The starting design was a 115-residue nanobody, modelled against a mostly helical face of a DUF4180 domain-containing protein from Actinomycetes. All the structures and binding outcomes described here were computed, and none was measured.

The target sequence: MADVLEERAGVPVLVCDPAGPPVATTEQALDLIGGAAWGGAQVVALPAERLDPSFFALGTRFAGDVMQKFVNYRLRLVVVGDISAHLAASGALRALVAESNRHEHIWFVPDLAALDARLAA

The starting nanobody: QVQLQESGGGLVQAGGSLRLSCAVSGISVSSNFMYWYRQAPGKQRELVAIIALFGSTDYADSAKGRFTISRDNTKNTVYLQMDNLKPEDTAVYYCNANWGNSDYWGQGTQVTVSS

This is the structural model for those sequences.
Amino acid sequence: MADVLEERAGVPVLVCDPAGPPVATTEQALDLIGGAAWGGAQVVALPAERLDPSFFALGTRFAGDVMQKFVNYRLRLVVVGDISAHLAASGALRALVAESNRHEHIWFVPDLAALDARLAA
Amino acid sequence: QVQLQESGGGLVQAGGSLRLSCAVSGISVSSNFMYWYRQAPGKQRELVAIIALFGSTDYADSAKGRFTISRDNTKNTVYLQMDNLKPEDTAVYYCNANWGNSDYWGQGTQVTVSS
Repeated sequence: MADVLEERAGVPVLVCDPAGPPVATTEQALDLIGGAAWGGAQVVALPAERLDPSFFALGTRFAGDVMQKFVNYRLRLVVVGDISAHLAASGALRALVAESNRHEHIWFVPDLAALDARLAA
Repeated sequence: QVQLQESGGGLVQAGGSLRLSCAVSGISVSSNFMYWYRQAPGKQRELVAIIALFGSTDYADSAKGRFTISRDNTKNTVYLQMDNLKPEDTAVYYCNANWGNSDYWGQGTQVTVSS
């Protein structure tokens, strides 16, 4: 299965395949961003399991580097899936997720249905 | 053009406090991850504190409970409040941001903690 550009609640969303290649470096994130932008996506729905675990450890800078690229390219990022193990391990991550979810550019949602509900609101 | 300029360093006795400032131009502190690093003589530059896009924070183990990163979006400035300072906190402190595929660093401000 490949990443698929879909209209969801009137928004062009690149729905990334959980089985797709990992996003473990800023170069891999830029490749995804470039493909998404070229295809006309406004939102990238990226399964949490494609992100290297270092994304969820803020001290590695990986989350900062990736999220900053999405902001710079004016492309919204939605991390989709169960990240409860990461949240249990890090109060800093819990705070980041809560703050991000109060804004529009970067979201963490449990599944695509939750994404749809937020986009429709 | 992105510029970062640190200030507020100085000499302080152990147990004391300092507040560092990083004045930022060319980018908004409210839409960027902002970082504080430090570098002691003969050592590698190390991460001290992070403030994320929307204000959440994280710290190196050596800084937890003693240092607080914050920002003022109207002044476009990032702060590092350093309390209960120890001689091992002696270092040049740097403010850092990544923007447009480049890392930007300030010139640094010296913090010296005497016993």

Residues are numbered sequentially along each chain, without an antibody numbering scheme. In the nanobody's first binding loop, CDR1, Ser31, Asn32 and Phe33 hydrogen-bonded to the target's Gln68, and Phe33 also lay against its Gly64, Met67 and Leu96. CDR2 reached from the target's Leu58 across to its Glu99 and His103, while CDR3 met its Lys69 and Asn72. The target's Arg61 was surrounded by the nanobody's Tyr35, Tyr37, Asn96 and Asp103, the last forming a salt bridge with it.

The first mutant changed aspartate 58 to arginine in CDR2, and was expected to reduce affinity sharply. The aspartate had rested against the target's Leu58 and Ala92, and with arginine the complex could not be modelled reliably. A longer side chain of opposite charge may be hard to fit there.

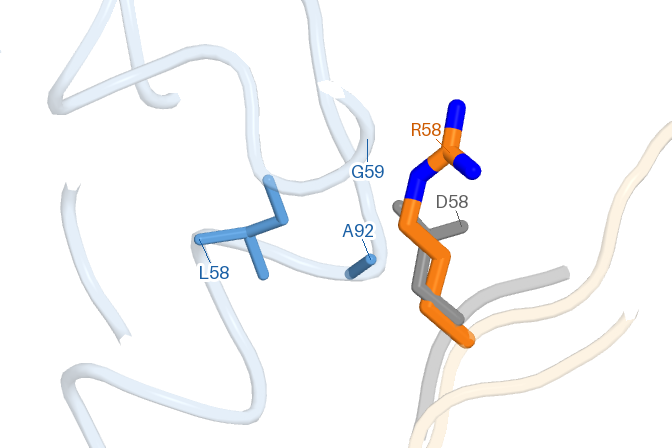
Aspartate 58 to arginine near the target's Leu58, Gly59 and Ala92, with the old side chain in gray, the new one in orange and target residues in blue. These views use one predicted model apiece and draw its polar contacts as dashes; the text follows the consensus of the predictions, so the two can differ.

Changing isoleucine 50 to histidine, also in CDR2, was expected to bring a large drop in affinity. Histidine still touched the target's Leu58, but the nanobody's Phe33, Leu47 and Leu53 lost their contacts with the target's Leu96, Gly59 and Met67, respectively. A polar ring in place of a branched hydrocarbon seems to have unsettled the surrounding packing.

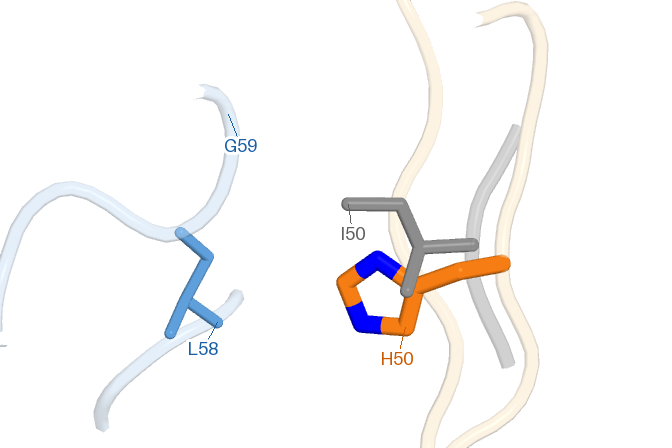
Isoleucine 50 to histidine, beside the target's Leu58 and Gly59.

The next mutant combined asparagine 32 to aspartate, tyrosine 35 to methionine and isoleucine 50 to valine. Its expected affinity was far lower. The original residues had met the target's Gln68, Arg61 and Leu58, respectively, and no dependable binding arrangement emerged without them. The loss could not be assigned to any one change.

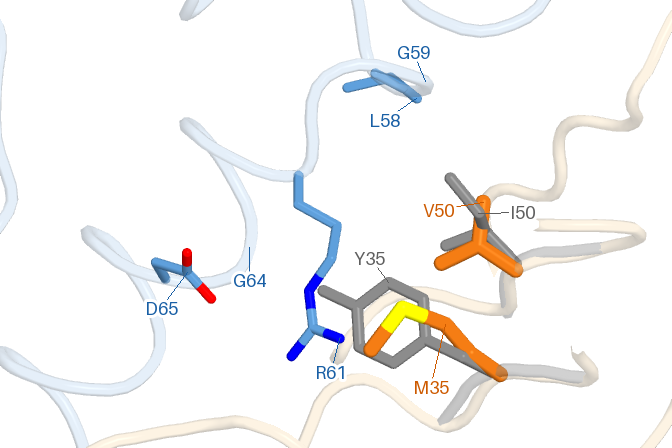
Isoleucine 50 to valine and tyrosine 35 to methionine, laid onto the earlier design's pose near the target's Leu58, Gly59 and Arg61.

Phenylalanine 54 to tyrosine, in CDR2, was expected to enhance affinity, and this mutant became the running best. Both rings lay against the target's Glu99, Ser100 and His103, while the nanobody's Phe33 slipped away from the target's Leu96. A hydroxyl may suit this polar patch, though no new hydrogen bond appeared to explain the gain.

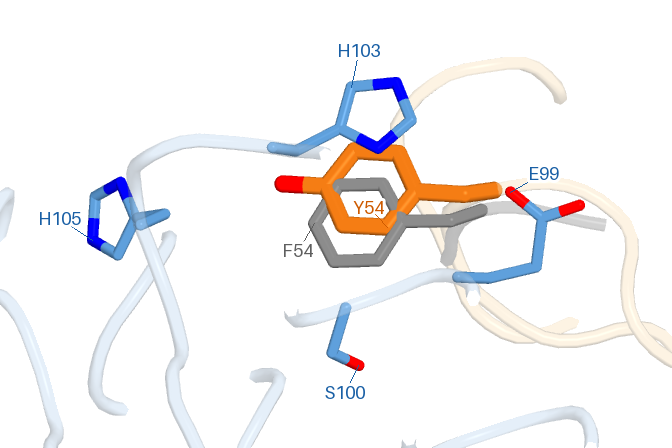
Phenylalanine 54 to tyrosine, with the target's Glu99, Ser100, His103 and His105.

With Tyr54 in place, leucine 53 to asparagine was expected to reduce affinity greatly. The leucine had nestled against the target's Met67, whereas asparagine only grazed Met67 and Leu96. The nanobody's Phe33 regained the target's Leu96 and its Trp99 reached Gln68, but the backbone hydrogen bonds from CDR1 to Gln68 disappeared. An amide is probably a poor partner for this greasy surface, and the disturbance apparently spread to the neighboring loop.

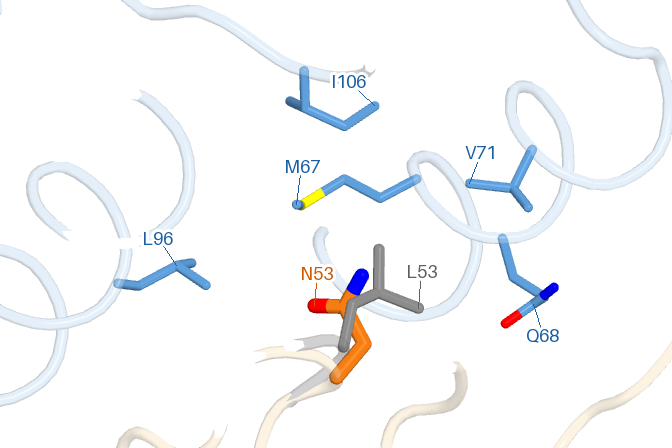
Leucine 53 to asparagine, among the target's Met67, Gln68, Val71 and Leu96.

For asparagine 32 to glutamate, in CDR1, the expectation was a steep fall in affinity. Asparagine had both pressed against and hydrogen-bonded to the target's Gln68, which glutamate hardly reached. The short, neutral amide, able to donate as well as accept a hydrogen bond, seems the better match.

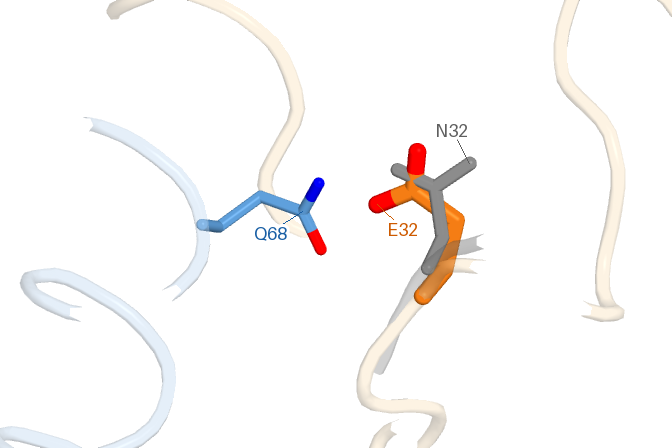
Asparagine 32 to glutamate, next to the target's Gln68.

Serine 31 to alanine was expected to leave affinity about the same, and was not carried forward. This CDR1 position bonded to the target's Gln68 through its backbone, which alanine did equally well. The serine hydroxyl apparently contributed little.

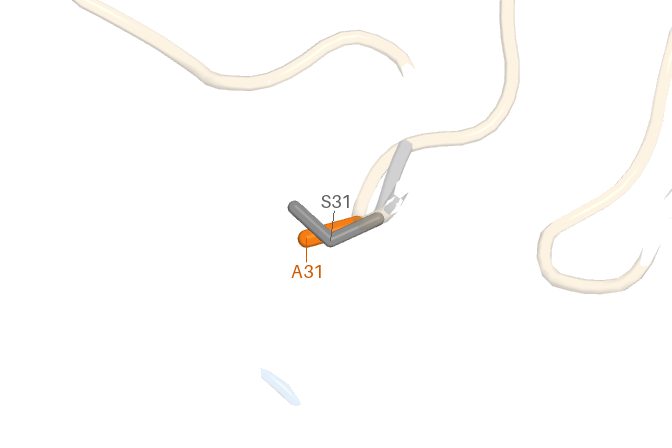
Serine 31 to alanine, with no target residue close enough to be drawn.

Leucine 53 to valine, tyrosine 54 to serine and asparagine 101 to arginine were then made together, and were expected to reduce affinity severely. No convincing complex was found. The changes shortened the side chain on the target's Met67, removed the ring by its His103, and put a positive charge where a hydrogen bond to its Lys69 had been. Any of these could have hurt.

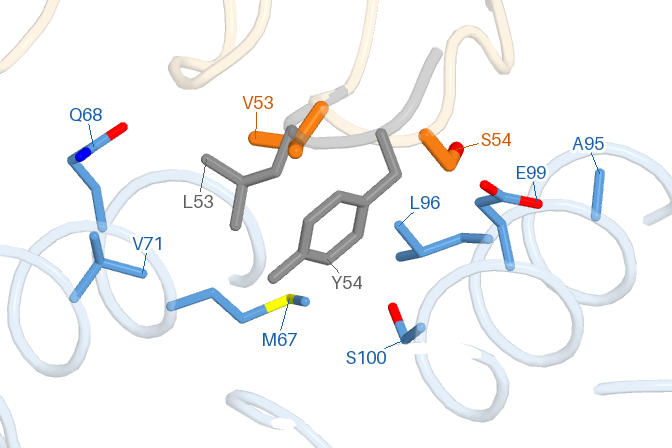
Tyrosine 54 to serine and leucine 53 to valine, near the target's Met67, Val71, Leu96 and Glu99.

Changing phenylalanine 33 to tryptophan in CDR1 was expected to enhance affinity, giving a new running best. Tryptophan kept the contacts with the target's Gly64 and Met67 and the backbone hydrogen bond to Gln68, and it now also lay against Gln68 and Leu96. Glycine has no side chain and leaves room on a helix surface, which the larger ring probably filled more completely.

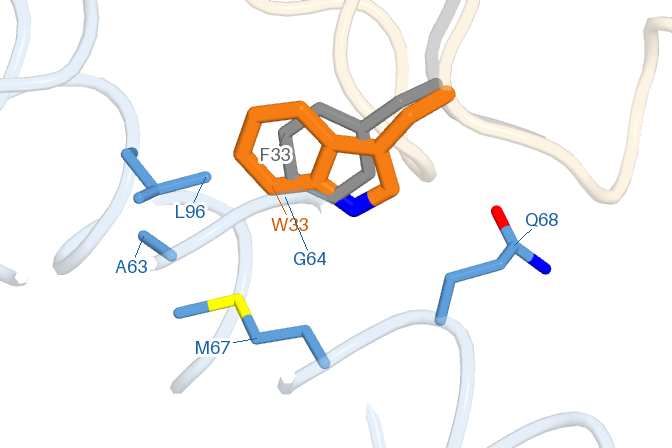
Phenylalanine 33 to tryptophan, with the target's Ala63, Gly64, Met67, Gln68 and Leu96.

On the design carrying Trp33 and Tyr54, tyrosine 35 to phenylalanine was expected to reduce affinity by a wide margin. The tyrosine had leaned on the target's Arg61, and removing just its hydroxyl left no trustworthy model of the complex. That suggests the hydroxyl matters in this polar setting, although the contacts did not show why.

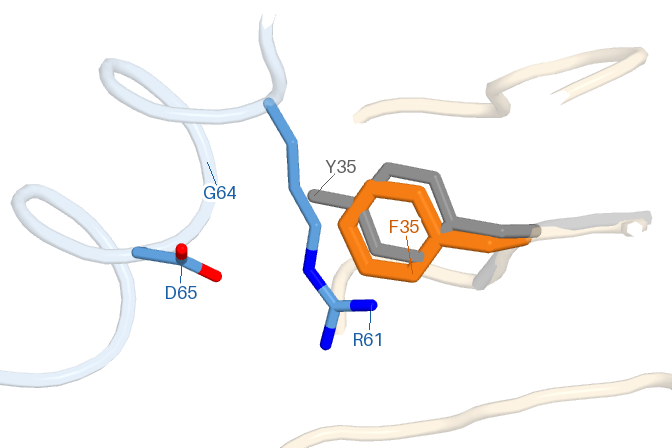
Tyrosine 35 to phenylalanine, near the target's Arg61, Gly64 and Asp65.

A CDR3 mutant combined asparagine 98 to proline, tryptophan 99 to tyrosine and glycine 100 to phenylalanine. It was expected to enhance affinity and took over as the running best. Asn98 had only skimmed the target, whereas proline settled against the target's Gln68. Tyr99 kept the contact with the target's Asn72.

At position 100, where glycine had scarcely met the target, phenylalanine lay against Asn72 and Tyr73 and made backbone hydrogen bonds to Lys69 and Asn72. The nanobody's Asn101 also gained a hydrogen bond to the target's Tyr73. A stiffer loop and a broader contact surface may both have helped, but the gain belonged to the three changes as a set.

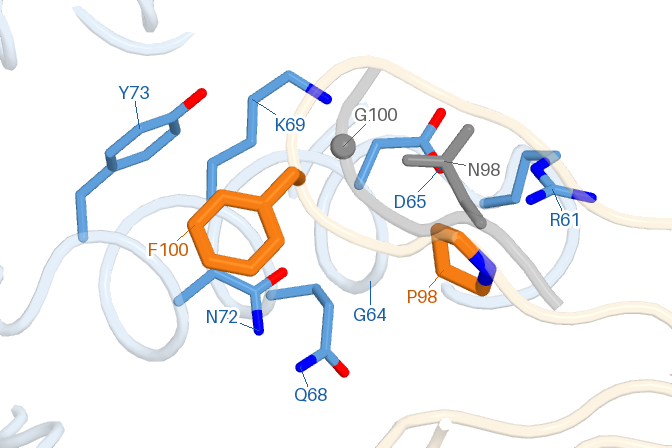
Glycine 100 to phenylalanine and asparagine 98 to proline, along the target's Gln68, Lys69, Asn72 and Tyr73.

With that CDR3 retained, serine 56 to glutamate in CDR2 was expected to make little difference to affinity, and the running best stood. Serine had touched the target's Ala95 and made a backbone hydrogen bond to its Glu99. Glutamate lost that bond and spread across Ala95, Leu96 and Glu99, bringing two negative charges close together. The extra contact may have offset those costs.

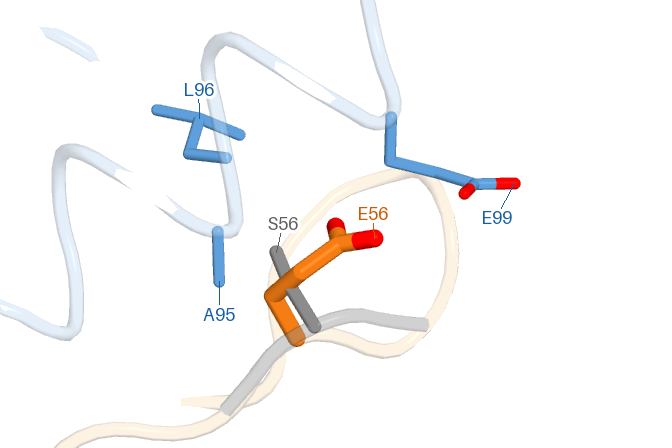
Serine 56 to glutamate, beside the target's Ala95, Leu96 and Glu99.

Another mutant joined tryptophan 33 to tyrosine, asparagine 96 to tyrosine and phenylalanine 100 to arginine, and its expected affinity fell a long way. The model could not place it on the target with confidence. It shrank the ring over the target's Gly64, put a bulky residue where an amide had bonded to Arg61, and brought a positive charge near Lys69. Their separate effects remained unknown.

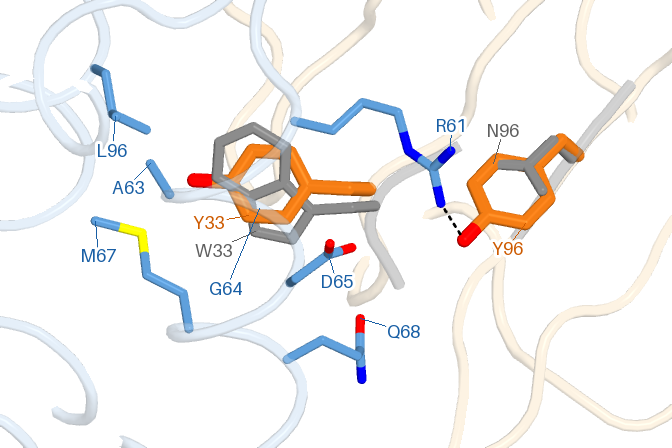
Tryptophan 33 to tyrosine and asparagine 96 to tyrosine, near the target's Arg61, Gly64, Met67 and Gln68.

Serine 56 to valine was expected to have no clear effect on affinity, so serine stayed. Like glutamate, valine touched the target's Ala95, Leu96 and Glu99 without the backbone hydrogen bond. The nanobody's Leu53 also lost its contact with the target's Val71, on which it had come to rest. Position 56 appeared tolerant of quite different chemistries.

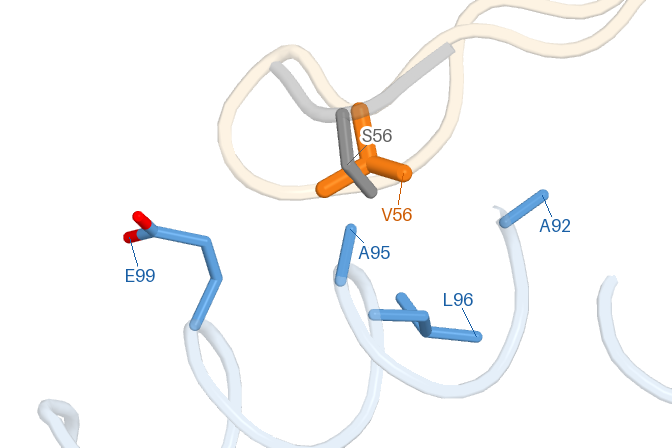
Serine 56 to valine, with the target's Ala92, Ala95, Leu96 and Glu99.

Affinity was expected to hold steady with tyrosine 99 to phenylalanine, and this CDR3 change was not kept. Either ring rested on the target's Asn72, as tryptophan had earlier. In contrast to position 35, the hydroxyl here seemed dispensable.

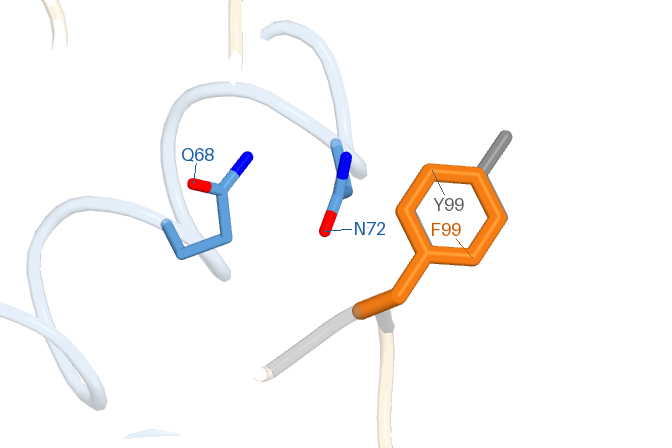
Tyrosine 99 to phenylalanine, by the target's Gln68 and Asn72.

Phenylalanine 100 to tryptophan left the expected affinity essentially unchanged, and the running best remained. Tryptophan covered the target's Asn72 and Tyr73 and preserved the backbone hydrogen bonds to Lys69 and Asn72. The larger ring found no new partner, which may be why its size brought no benefit.

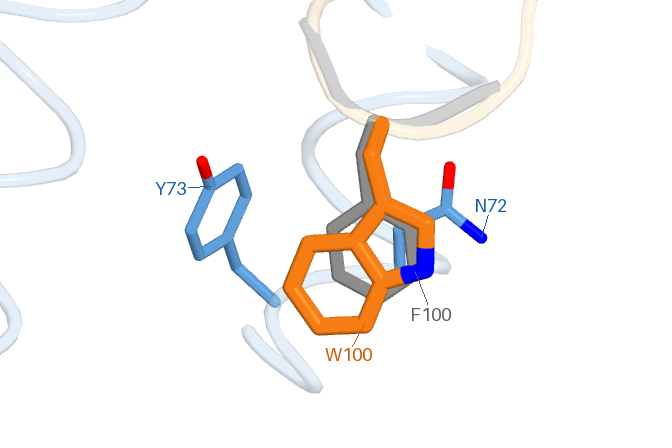
Phenylalanine 100 to tryptophan, against the target's Asn72 and Tyr73.

Together, asparagine 32 to valine, tyrosine 35 to asparagine and tyrosine 54 to leucine were expected to reduce affinity drastically. The mutant gave no credible docked structure. It had given up the amide that bonded to the target's Gln68 and the rings beside its Arg61 and His103. This agreed with the earlier sensitivity of nanobody positions 32 and 35, without singling out a cause.

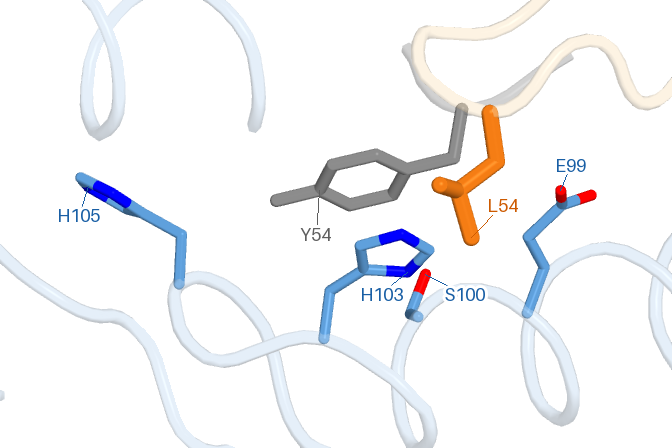
Tyrosine 54 to leucine, laid onto the earlier design's pose near the target's Glu99, Ser100, His103 and His105.

Phenylalanine 100 to tyrosine was expected to leave affinity much as it was, and was not adopted. Tyrosine kept the contacts with the target's Lys69, Asn72 and Tyr73, and added a hydrogen bond to the backbone of Asn72. Such a bond may do little more than replace one with water, and the three aromatic residues seemed interchangeable here.

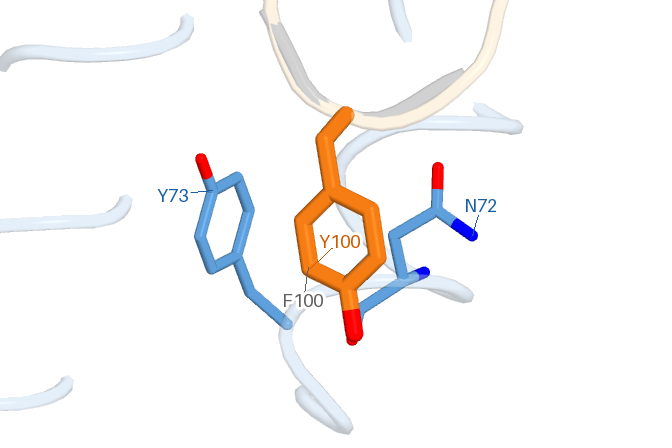
Phenylalanine 100 to tyrosine, beside the target's Asn72 and Tyr73.

The best design overall therefore carried phenylalanine 33 to tryptophan, phenylalanine 54 to tyrosine, asparagine 98 to proline, tryptophan 99 to tyrosine and glycine 100 to phenylalanine. Its interface was modelled with confidence, and its expected affinity was far higher than that of the starting design.

Its sequence: QVQLQESGGGLVQAGGSLRLSCAVSGISVSSNWMYWYRQAPGKQRELVAIIALYGSTDYADSAKGRFTISRDNTKNTVYLQMDNLKPEDTAVYYCNAPYFNSDYWGQGTQVTVSS

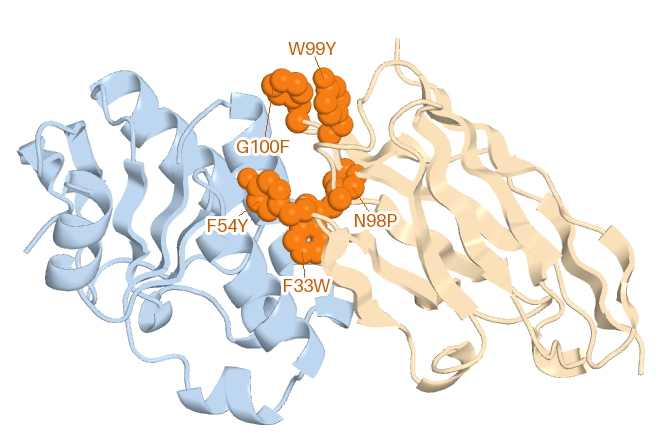
The whole final complex, with the target in pale blue, the nanobody in pale orange and the side chains that differ from the start as orange spheres.

For this target, the predictions favored a binder that covered the helix from Gly64 to Tyr73 while enclosing Arg61. On the nanobody, that meant tryptophan at 33 over the target's Gly64, Met67 and Leu96, and asparagine at 32 bonded to its Gln68. Around the target's Arg61, the nanobody needed tyrosine at 35, hydroxyl included, and kept Tyr37, Asn96 and Asp103 as polar partners, though those three were never tested alone. In CDR2, the predictions favored hydrophobic side chains at 50 and 53, and tyrosine at 54 against the target's Glu99, Ser100 and His103. In CDR3, they favored proline at 98 together with aromatic rings at 99 and 100, facing the target's Gln68, Asn72 and Tyr73.

The choice among the rings tried at nanobody positions 99 and 100 mattered little, and positions 31 and 56 accepted the substitutions offered. The predictions argued against histidine at 50, asparagine at 53, glutamate at 32, arginine at 58 and removing the hydroxyl at 35.